A tryptophan sits almost at the start of the target's chain, lending its broad indole ring to a site that also takes in a helix and a strand. The target is a bacterial universal stress protein, and its partner here is a 65-residue minibinder. All the structures and binding outcomes that follow are computed, not measured.

Target sequence: MWGNVLVATDGSERSAKAVERALEIAEKEGAKVTLMAVAYYARDDLEEMPFNIQGKLEAQAQKALTEAKALFDAKGIAVKTVLETGLVPANNIIRRAEEDKHDLIIMGSTGITGLKRFLLGSTASKVVAHAPCSVAVIR

Starting binder: EPDYDEIYIIDARLGLFFRVVNDGGEIYVILFADDDDDDDPERPRVDSFDEAFRAIAEALERFRR

This is the structural model for those sequences.
Amino acid sequence: MWGNVLVATDGSERSAKAVERALEIAEKEGAKVTLMAVAYYARDDLEEMPFNIQGKLEAQAQKALTEAKALFDAKGIAVKTVLETGLVPANNIIRRAEEDKHDLIIMGSTGITGLKRFLLGSTASKVVAHAPCSVAVIR
Amino acid sequence: EPDYDEIYIIDARLGLFFRVVNDGGEIYVILFADDDDDDDPERPRVDSFDEAFRAIAEALERFRR
């Protein structure tokens, strides 16, 4: 059984579905769930950024976590939340799964193109390729 | 709301792929265990997504043994 589930959420529609599927497993199967968001780290070598872009990226990640946690709170189900920063969010996700011994990662397939049917985004494809456990990708 | 959803469950370490499809309220688990396309792949029906996840967990357990 899936006992220790990691959900990667970025506030997108696909990641919201990932959160819903994790909530179902927690509710019906008693799985432990960790909700994780990774704020992209804005590097110094990028184009000039006029503001606190890092703060905005972190606020967006925190908002995604807060919204996802609210779904668990509404059902009275305890859930752990994790906010990290990273240059390559897939590496953060993979490392978390290794360290906390998650047996399933649930995440959305991020669409980057205008195509209705899109393959895996770069984060999802890296997680699928390198995760220490099974990965559920929500389409 | 349209009820067509797809989930891929992938374990690259084992080379296993599963597809969960909700088509019109009926949920199927489709097994893609290797590169062979079976003429008639097994499509067990389940009542919910949590049952689909349970079925896949049980299947993966068998491959680890």

The binder's first strand pairs with the target's backbone at Val135, Val137 and Arg139. From the binder's helix, Phe53 reaches in among target Trp2, Arg21, Ile25, Leu104 and Ala136. Every mutation is made in the binder, and each design is compared with its parent, the best design so far.

Are Ile9 to Leu and Leu60 to Val predicted to help or hurt binding?

Result: Neither, so the parent stays. Leu9 on the strand still touches target Ala136, and Val60 on the helix still meets target Trp2, so similar hydrocarbon side chains seem to do similar jobs. Binder Asp50 gains a salt bridge to target Lys28, with no net benefit.

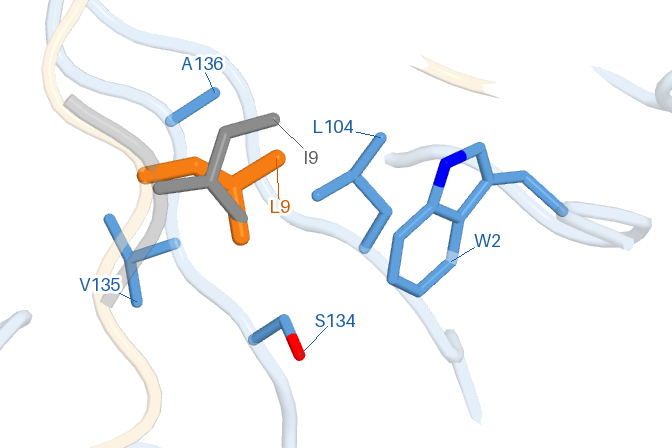
Ile9 to Leu near target Leu104 and Ala136, with the old side chain gray, the new one orange and target residues blue. Throughout, dashed lines are the polar contacts of just the one model drawn; only those that persist from model to model count as bonds in the text.

Is predicted binding enhanced by Glu6 to Tyr with Tyr8 to Glu?

Result: No, it is essentially unaltered, and the swap is dropped. Both strand positions keep their backbone hydrogen bonds, while the salt bridge to target Arg139 moves from position 6 to 8. Binder Asp5 loses its bridge to target Arg21.

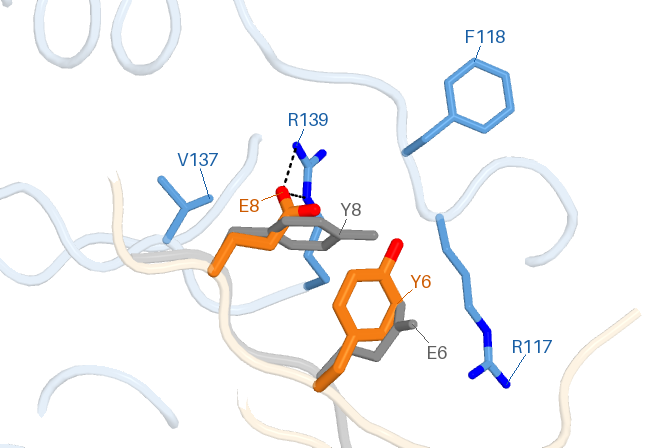
Glu6 to Tyr and Tyr8 to Glu beside target Val137 and Arg139.

Would Ile9 to Val and Asp50 to His likely compromise the binder's hold?

Result: Unlikely; the hold is predicted to tighten, and this becomes the parent. Asp50 on the helix puts a negative charge near target Glu29. His50 removes it and rests against target Glu24, Lys28 and Glu29, while Val9 keeps the contact with target Ala136. Relief of repulsion is a plausible cause, though neither mutation is tested alone.

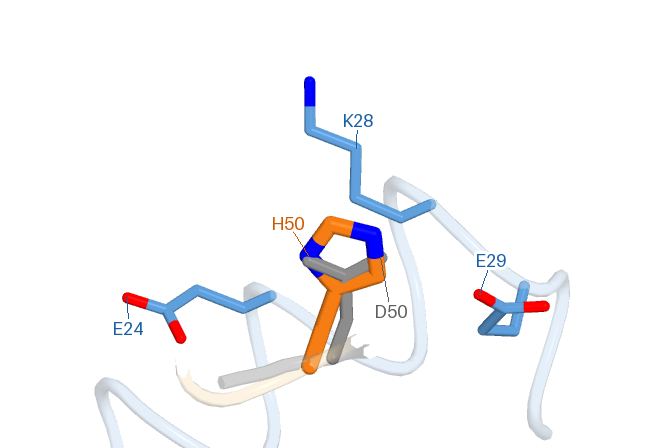
Asp50 to His with target Glu24, Lys28 and Glu29.

Is the binder expected to bind better with Ile56 to Glu and Ala57 to Arg?

Result: No, far worse, and both are discarded. In the parent's helix, Ile56 grazes target Trp2, and Ala57 lies against target Met1 and Trp2. The mutant cannot be placed reliably, so its contacts are unknown, but long, charged side chains may suit this nonpolar patch poorly.

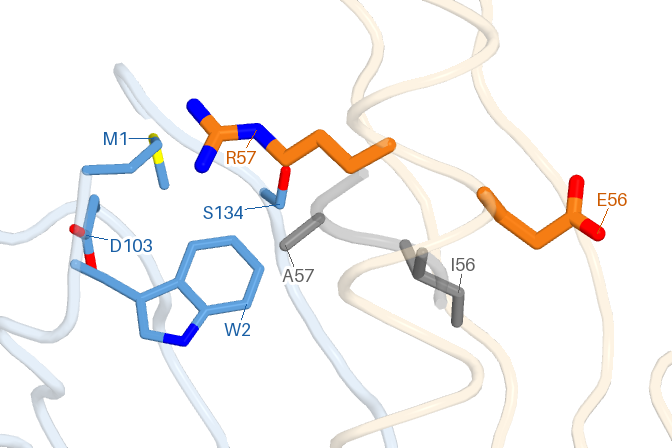
Ile56 to Glu and Ala57 to Arg near target Met1 and Trp2.

Are Ile7 to Phe and Asp11 to Lys likely to harm binding?

Result: Yes, harm is predicted, and the parent stands. Phe7 keeps the isoleucine's contact with target Ile138 but loses target Arg21. Lys11 touches target Ser134 without the aspartate's hydrogen bond, and binder Arg13 loses its bond to the backbone of target Pro132. Either strand mutation could be responsible.

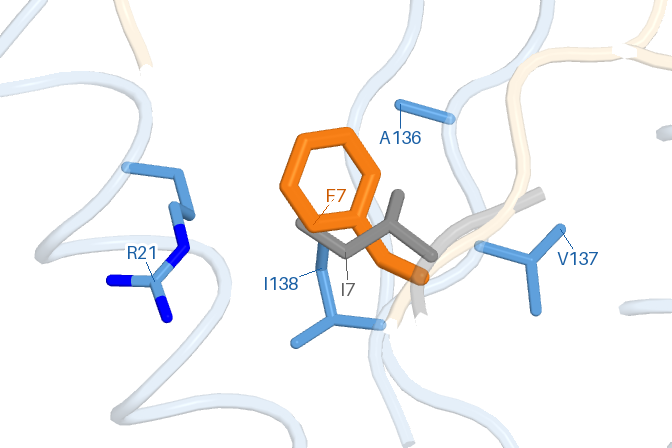
Ile7 to Phe with target Arg21 and Ile138.

Do Glu1 to Gln and Phe53 to Tyr help or hurt modelled binding?

Result: They hurt, and are not kept. Position 1 has no lasting contact either way. Tyr53 keeps target Arg21 and Ile25 but loses Leu104 and Ala136, suggesting that its hydroxyl fits badly among these nonpolar target residues. A new hydrogen bond from binder His50 to target Glu29 does not compensate.

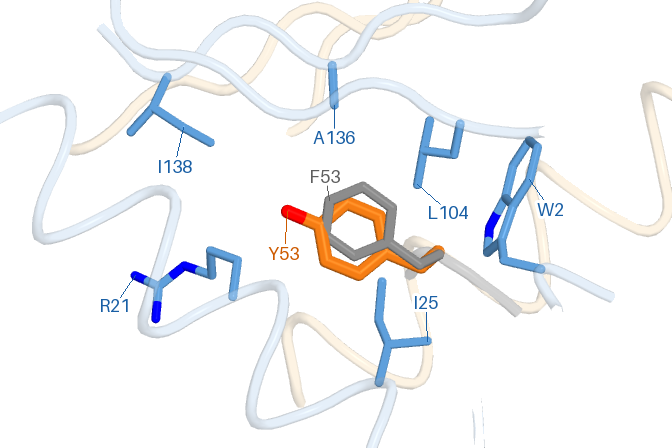
Phe53 to Tyr among target Ile25, Leu104 and Ala136.

Is predicted binding enhanced when Phe53 to Tyr comes with Tyr4 to Gln?

Result: No, it is diminished, and the parent remains. Neither residue at position 4 engages the target steadily, and Tyr53 again loses target Leu104 and Ala136. The same loss with two different companions points to the tyrosine at 53.

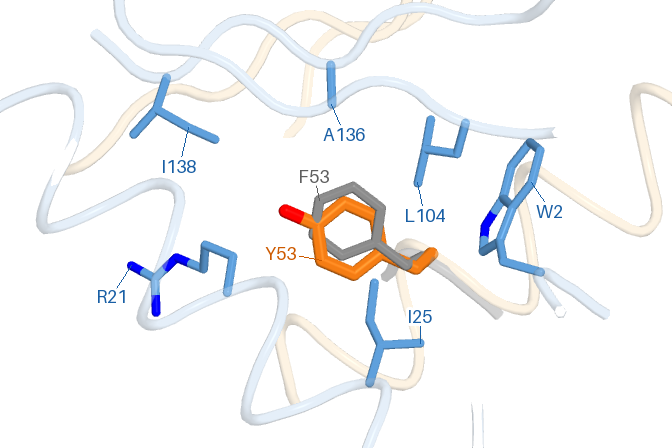
Phe53 to Tyr with target Trp2, Arg21 and Leu104.

Should we expect better binding with Val9 to Thr and Phe53 to Val?

Result: No, the prediction is far worse, and the design is set aside. No dependable bound arrangement emerges. In the parent both residues touch target Ala136, so making one more polar while shrinking the other may undo a shared hydrophobic cluster.

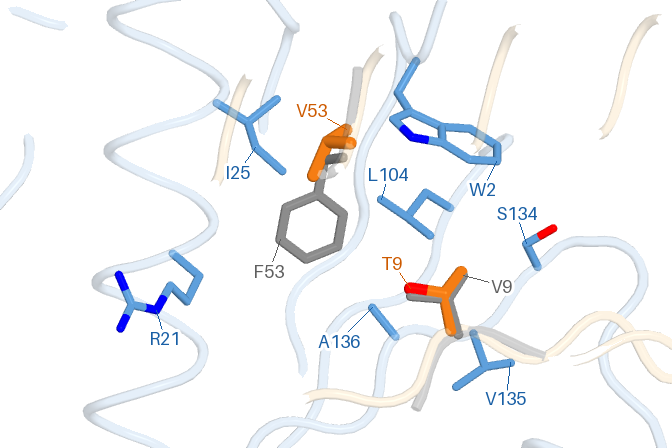
Val9 to Thr and Phe53 to Val near target Ile25, Leu104 and Ala136.

Are Arg54 to Met and Glu61 to Val likely to be harmful?

Result: No, they are predicted to be neutral, and the parent stays. Met54 touches target Met1 and Glu29 but gives up the arginine's salt bridge; position 61 makes no steady contact. Other shifts may offset the loss: binder Ile56 settles on target Trp2, and binder His50 trades contact with target Glu24 for a hydrogen bond to Glu29.

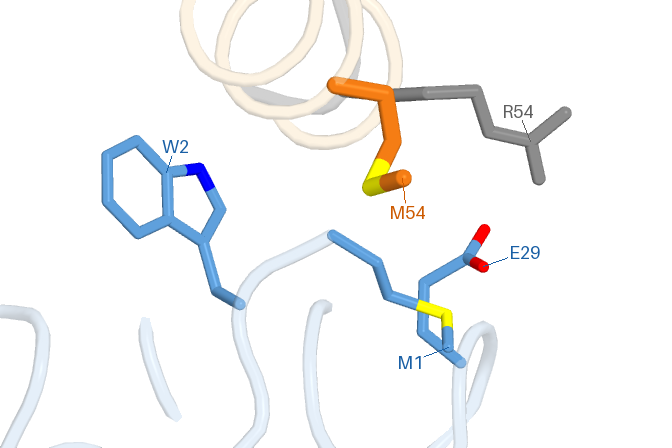
Arg54 to Met beside target Met1 and Glu29.

Do Tyr8 to Val and Asp11 to Asn help or hurt computed binding?

Result: Neither, and they are left behind. Val8 keeps the backbone pairing and contacts target Phe118 in place of Arg139. Asn11 preserves the hydrogen bond to target Ser134, so a charge seems unnecessary there. Binder Arg13 loses its bond to target Pro132 without evident cost.

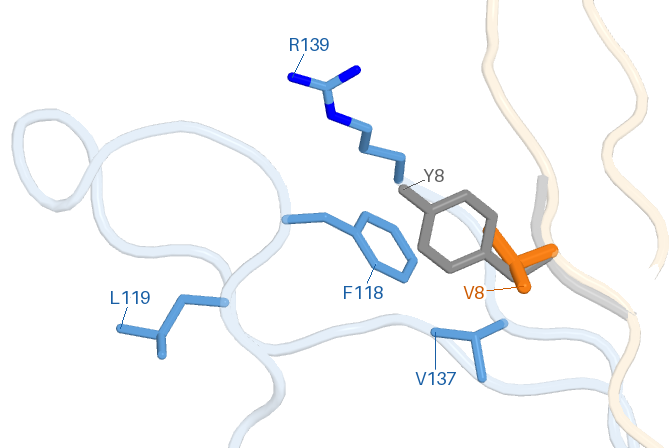
Tyr8 to Val with target Phe118, Val137 and Arg139.

Is modelled binding enhanced by Tyr8 to Asn and Phe49 to Tyr?

Result: Yes, it is enhanced, and both pass into the new parent. The Asn8 amide adds a hydrogen bond to target Arg139, although binder Glu6 loses its salt bridge there. On the helix, Tyr49 lies against target Arg21 as phenylalanine does, and Ile56 gains contact with target Trp2. The credit cannot be divided between the mutations.

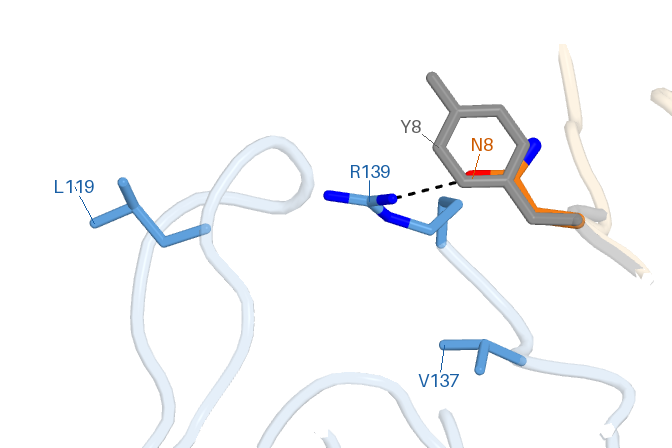
Tyr8 to Asn beside target Val137 and Arg139.

Would Ala12 to Glu and Asp35 to Pro likely weaken the hold?

Result: Unlikely; a tighter hold is predicted, and this design takes over as parent. Ala12 only brushes target Val128 and Ala129, whereas the longer Glu12 rests on Ala129. Pro35 just reaches target Arg117, where the aspartate has no steady contact. Added packing or a stiffer loop might explain the gain.

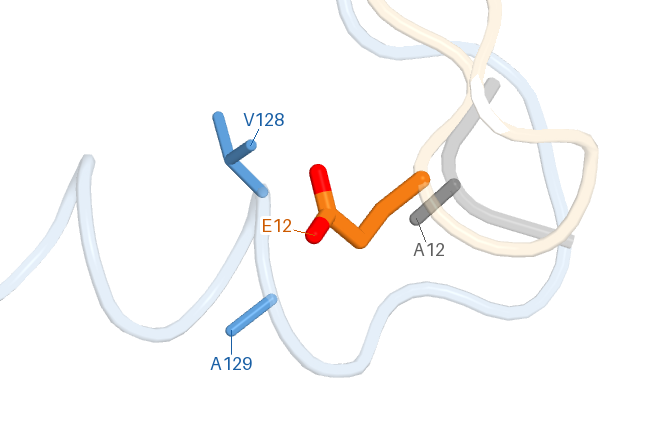
Ala12 to Glu near target Val128 and Ala129.

Is the binder predicted to bind better with Asp38 to Glu and Leu60 to Val?

Result: No, about the same, so neither is adopted. Loop position 38 stays out of the interface. The shorter Val60 only skims target Trp2 and Ser134, suggesting that the leucine's fuller contact with the indole contributes little.

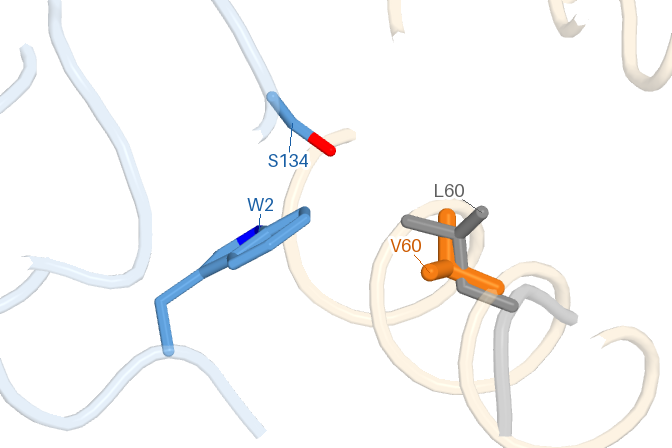
Leu60 to Val with target Trp2 and Ser134.

Are Asp5 to Glu and Phe17 to Tyr likely to damage binding?

Result: No, the predicted effect is neutral, and the parent is unchanged. Asp5 forms a salt bridge with target Lys17, and the longer Glu5 reaches target Arg21 too. Such bridges often yield little because water competes for the charges. Position 17, on the second strand, makes no steady contact.

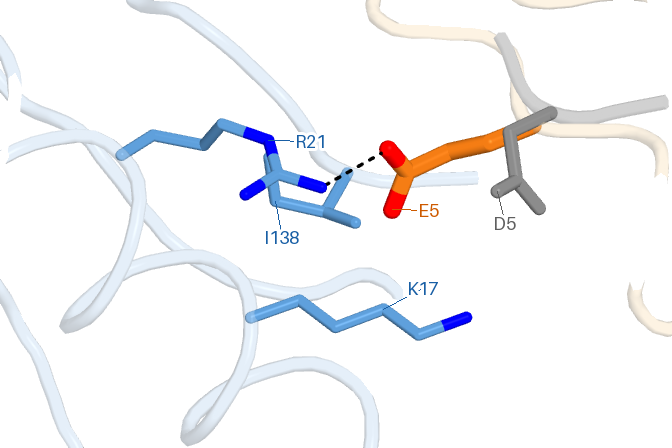
Asp5 to Glu near target Lys17 and Arg21.

Should we expect harm from Arg19 to Ala with Leu60 to Val?

Result: Yes, predicted binding weakens, and the pair is dropped. Val60 still meets target Trp2, and position 19 has no lasting target contact, so the contacts do not explain it. Since Val60 is tolerated in two earlier designs, suspicion falls on Ala19, perhaps through an effect on the binder's own fold.

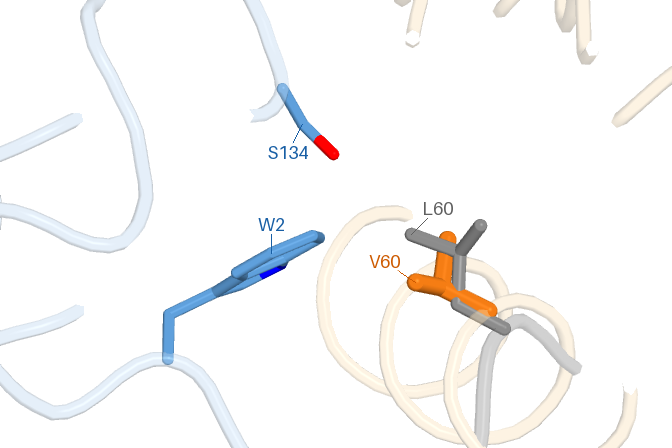
Leu60 to Val beside target Trp2 and Ser134.

Do Asn8 to Pro and Ile56 to Val help or hurt predicted binding?

Result: They hurt, and the parent stands. Val56 still touches target Trp2, Pro8 retains a backbone bond with target Val137, and binder His50 gains a bond to target Glu29. But binder Glu6 loses its backbone bond and packing with target Arg139, and binder Asp5 its bridge to target Lys17. Proline, rigid and lacking an amide hydrogen, probably frays this end of the strand.

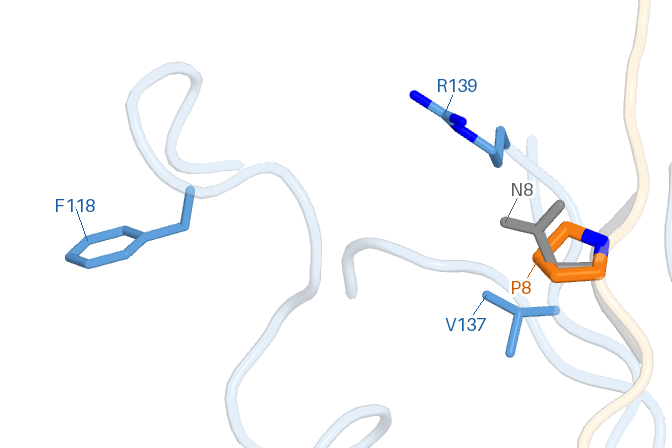
Asn8 to Pro with target Phe118, Val137 and Arg139.

Is computed binding enhanced by Phe17 to Trp and Phe53 to Val?

Result: No, it is greatly diminished, and both are rejected. Position 17 remains outside the interface. Val53 keeps only target Trp2, losing the backbone hydrogen bond to it and the packing against target Arg21, Ile25, Leu104 and Ala136. Binder Asn8 also slips off target Arg139, and salt bridges regained by binder Asp5 and Glu6 bring no rescue. Valine is probably too small to fill the ring's place.

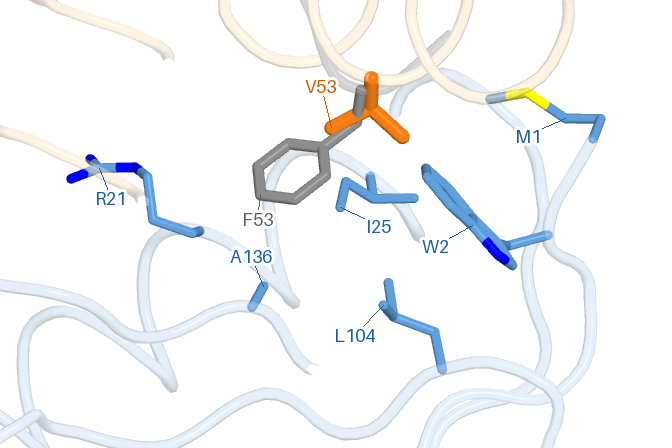
Phe53 to Val among target Trp2, Ile25, Leu104 and Ala136.

Would Tyr4 to Asn and Asp11 to Tyr likely compromise the hold?

Result: Yes, a looser hold is predicted, and the parent stays. Position 4 still has no steady contact. Tyr11 spreads over target Pro132, Cys133 and Ser134, bonding to the Pro132 backbone instead of Ser134. Binder Arg13 trades its bond to target Pro132 for links to target Glu98, His130 and Ala131, and binder Asn8 loses packing on target Arg139. The missing Ser134 bond may matter, since the Lys11 design also lacks it and fares worse.

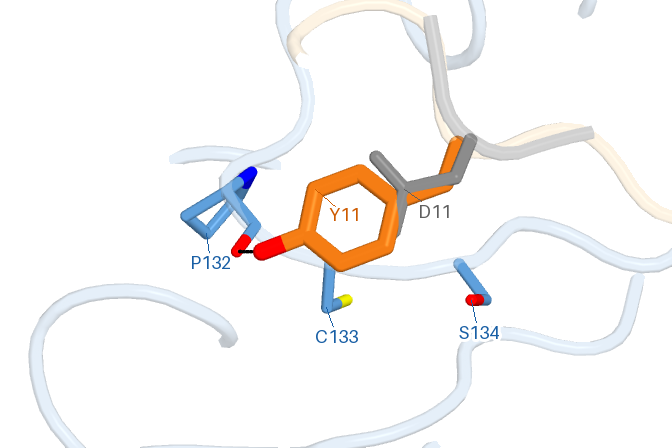
Asp11 to Tyr beside target Pro132, Cys133 and Ser134.

The best design overall carries Tyr8 to Asn, Ile9 to Val, Ala12 to Glu, Asp35 to Pro, Phe49 to Tyr and Asp50 to His. It is predicted to bind far better than the start, with a confidently modelled interface.

Final binder: EPDYDEINVIDERLGLFFRVVNDGGEIYVILFADPDDDDDPERPRVDSYHEAFRAIAEALERFRR

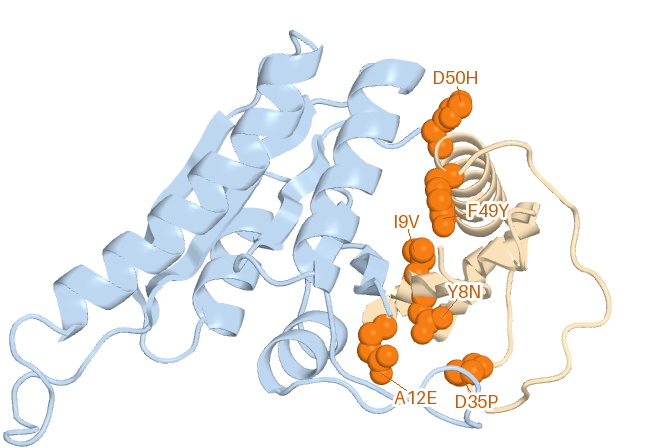
The final complex, with the target pale blue, the binder pale orange and side chains that differ from the start as orange spheres.

What, then, does this target want? The predictions favor a binder strand paired through positions 6, 8 and 10, with aliphatic side chains at 7, 9 and 10 and a small hydrogen-bonding residue at 11 for target Ser134. On the helix they favor phenylalanine at 53, nonpolar residues at 56, 57 and 60 around target Trp2, and histidine over aspartate at 50. Like His50, the binder's Asn8, Tyr49, Glu12 and Pro35 earn their places only as members of pairs.

The predictions argue most clearly against shrinking Phe53 or giving it a hydroxyl. With less certainty about the individual mutation, they also warn against charges at 56 and 57, proline at 8, lysine or tyrosine at 11, and trimming the binder's Arg19 to alanine.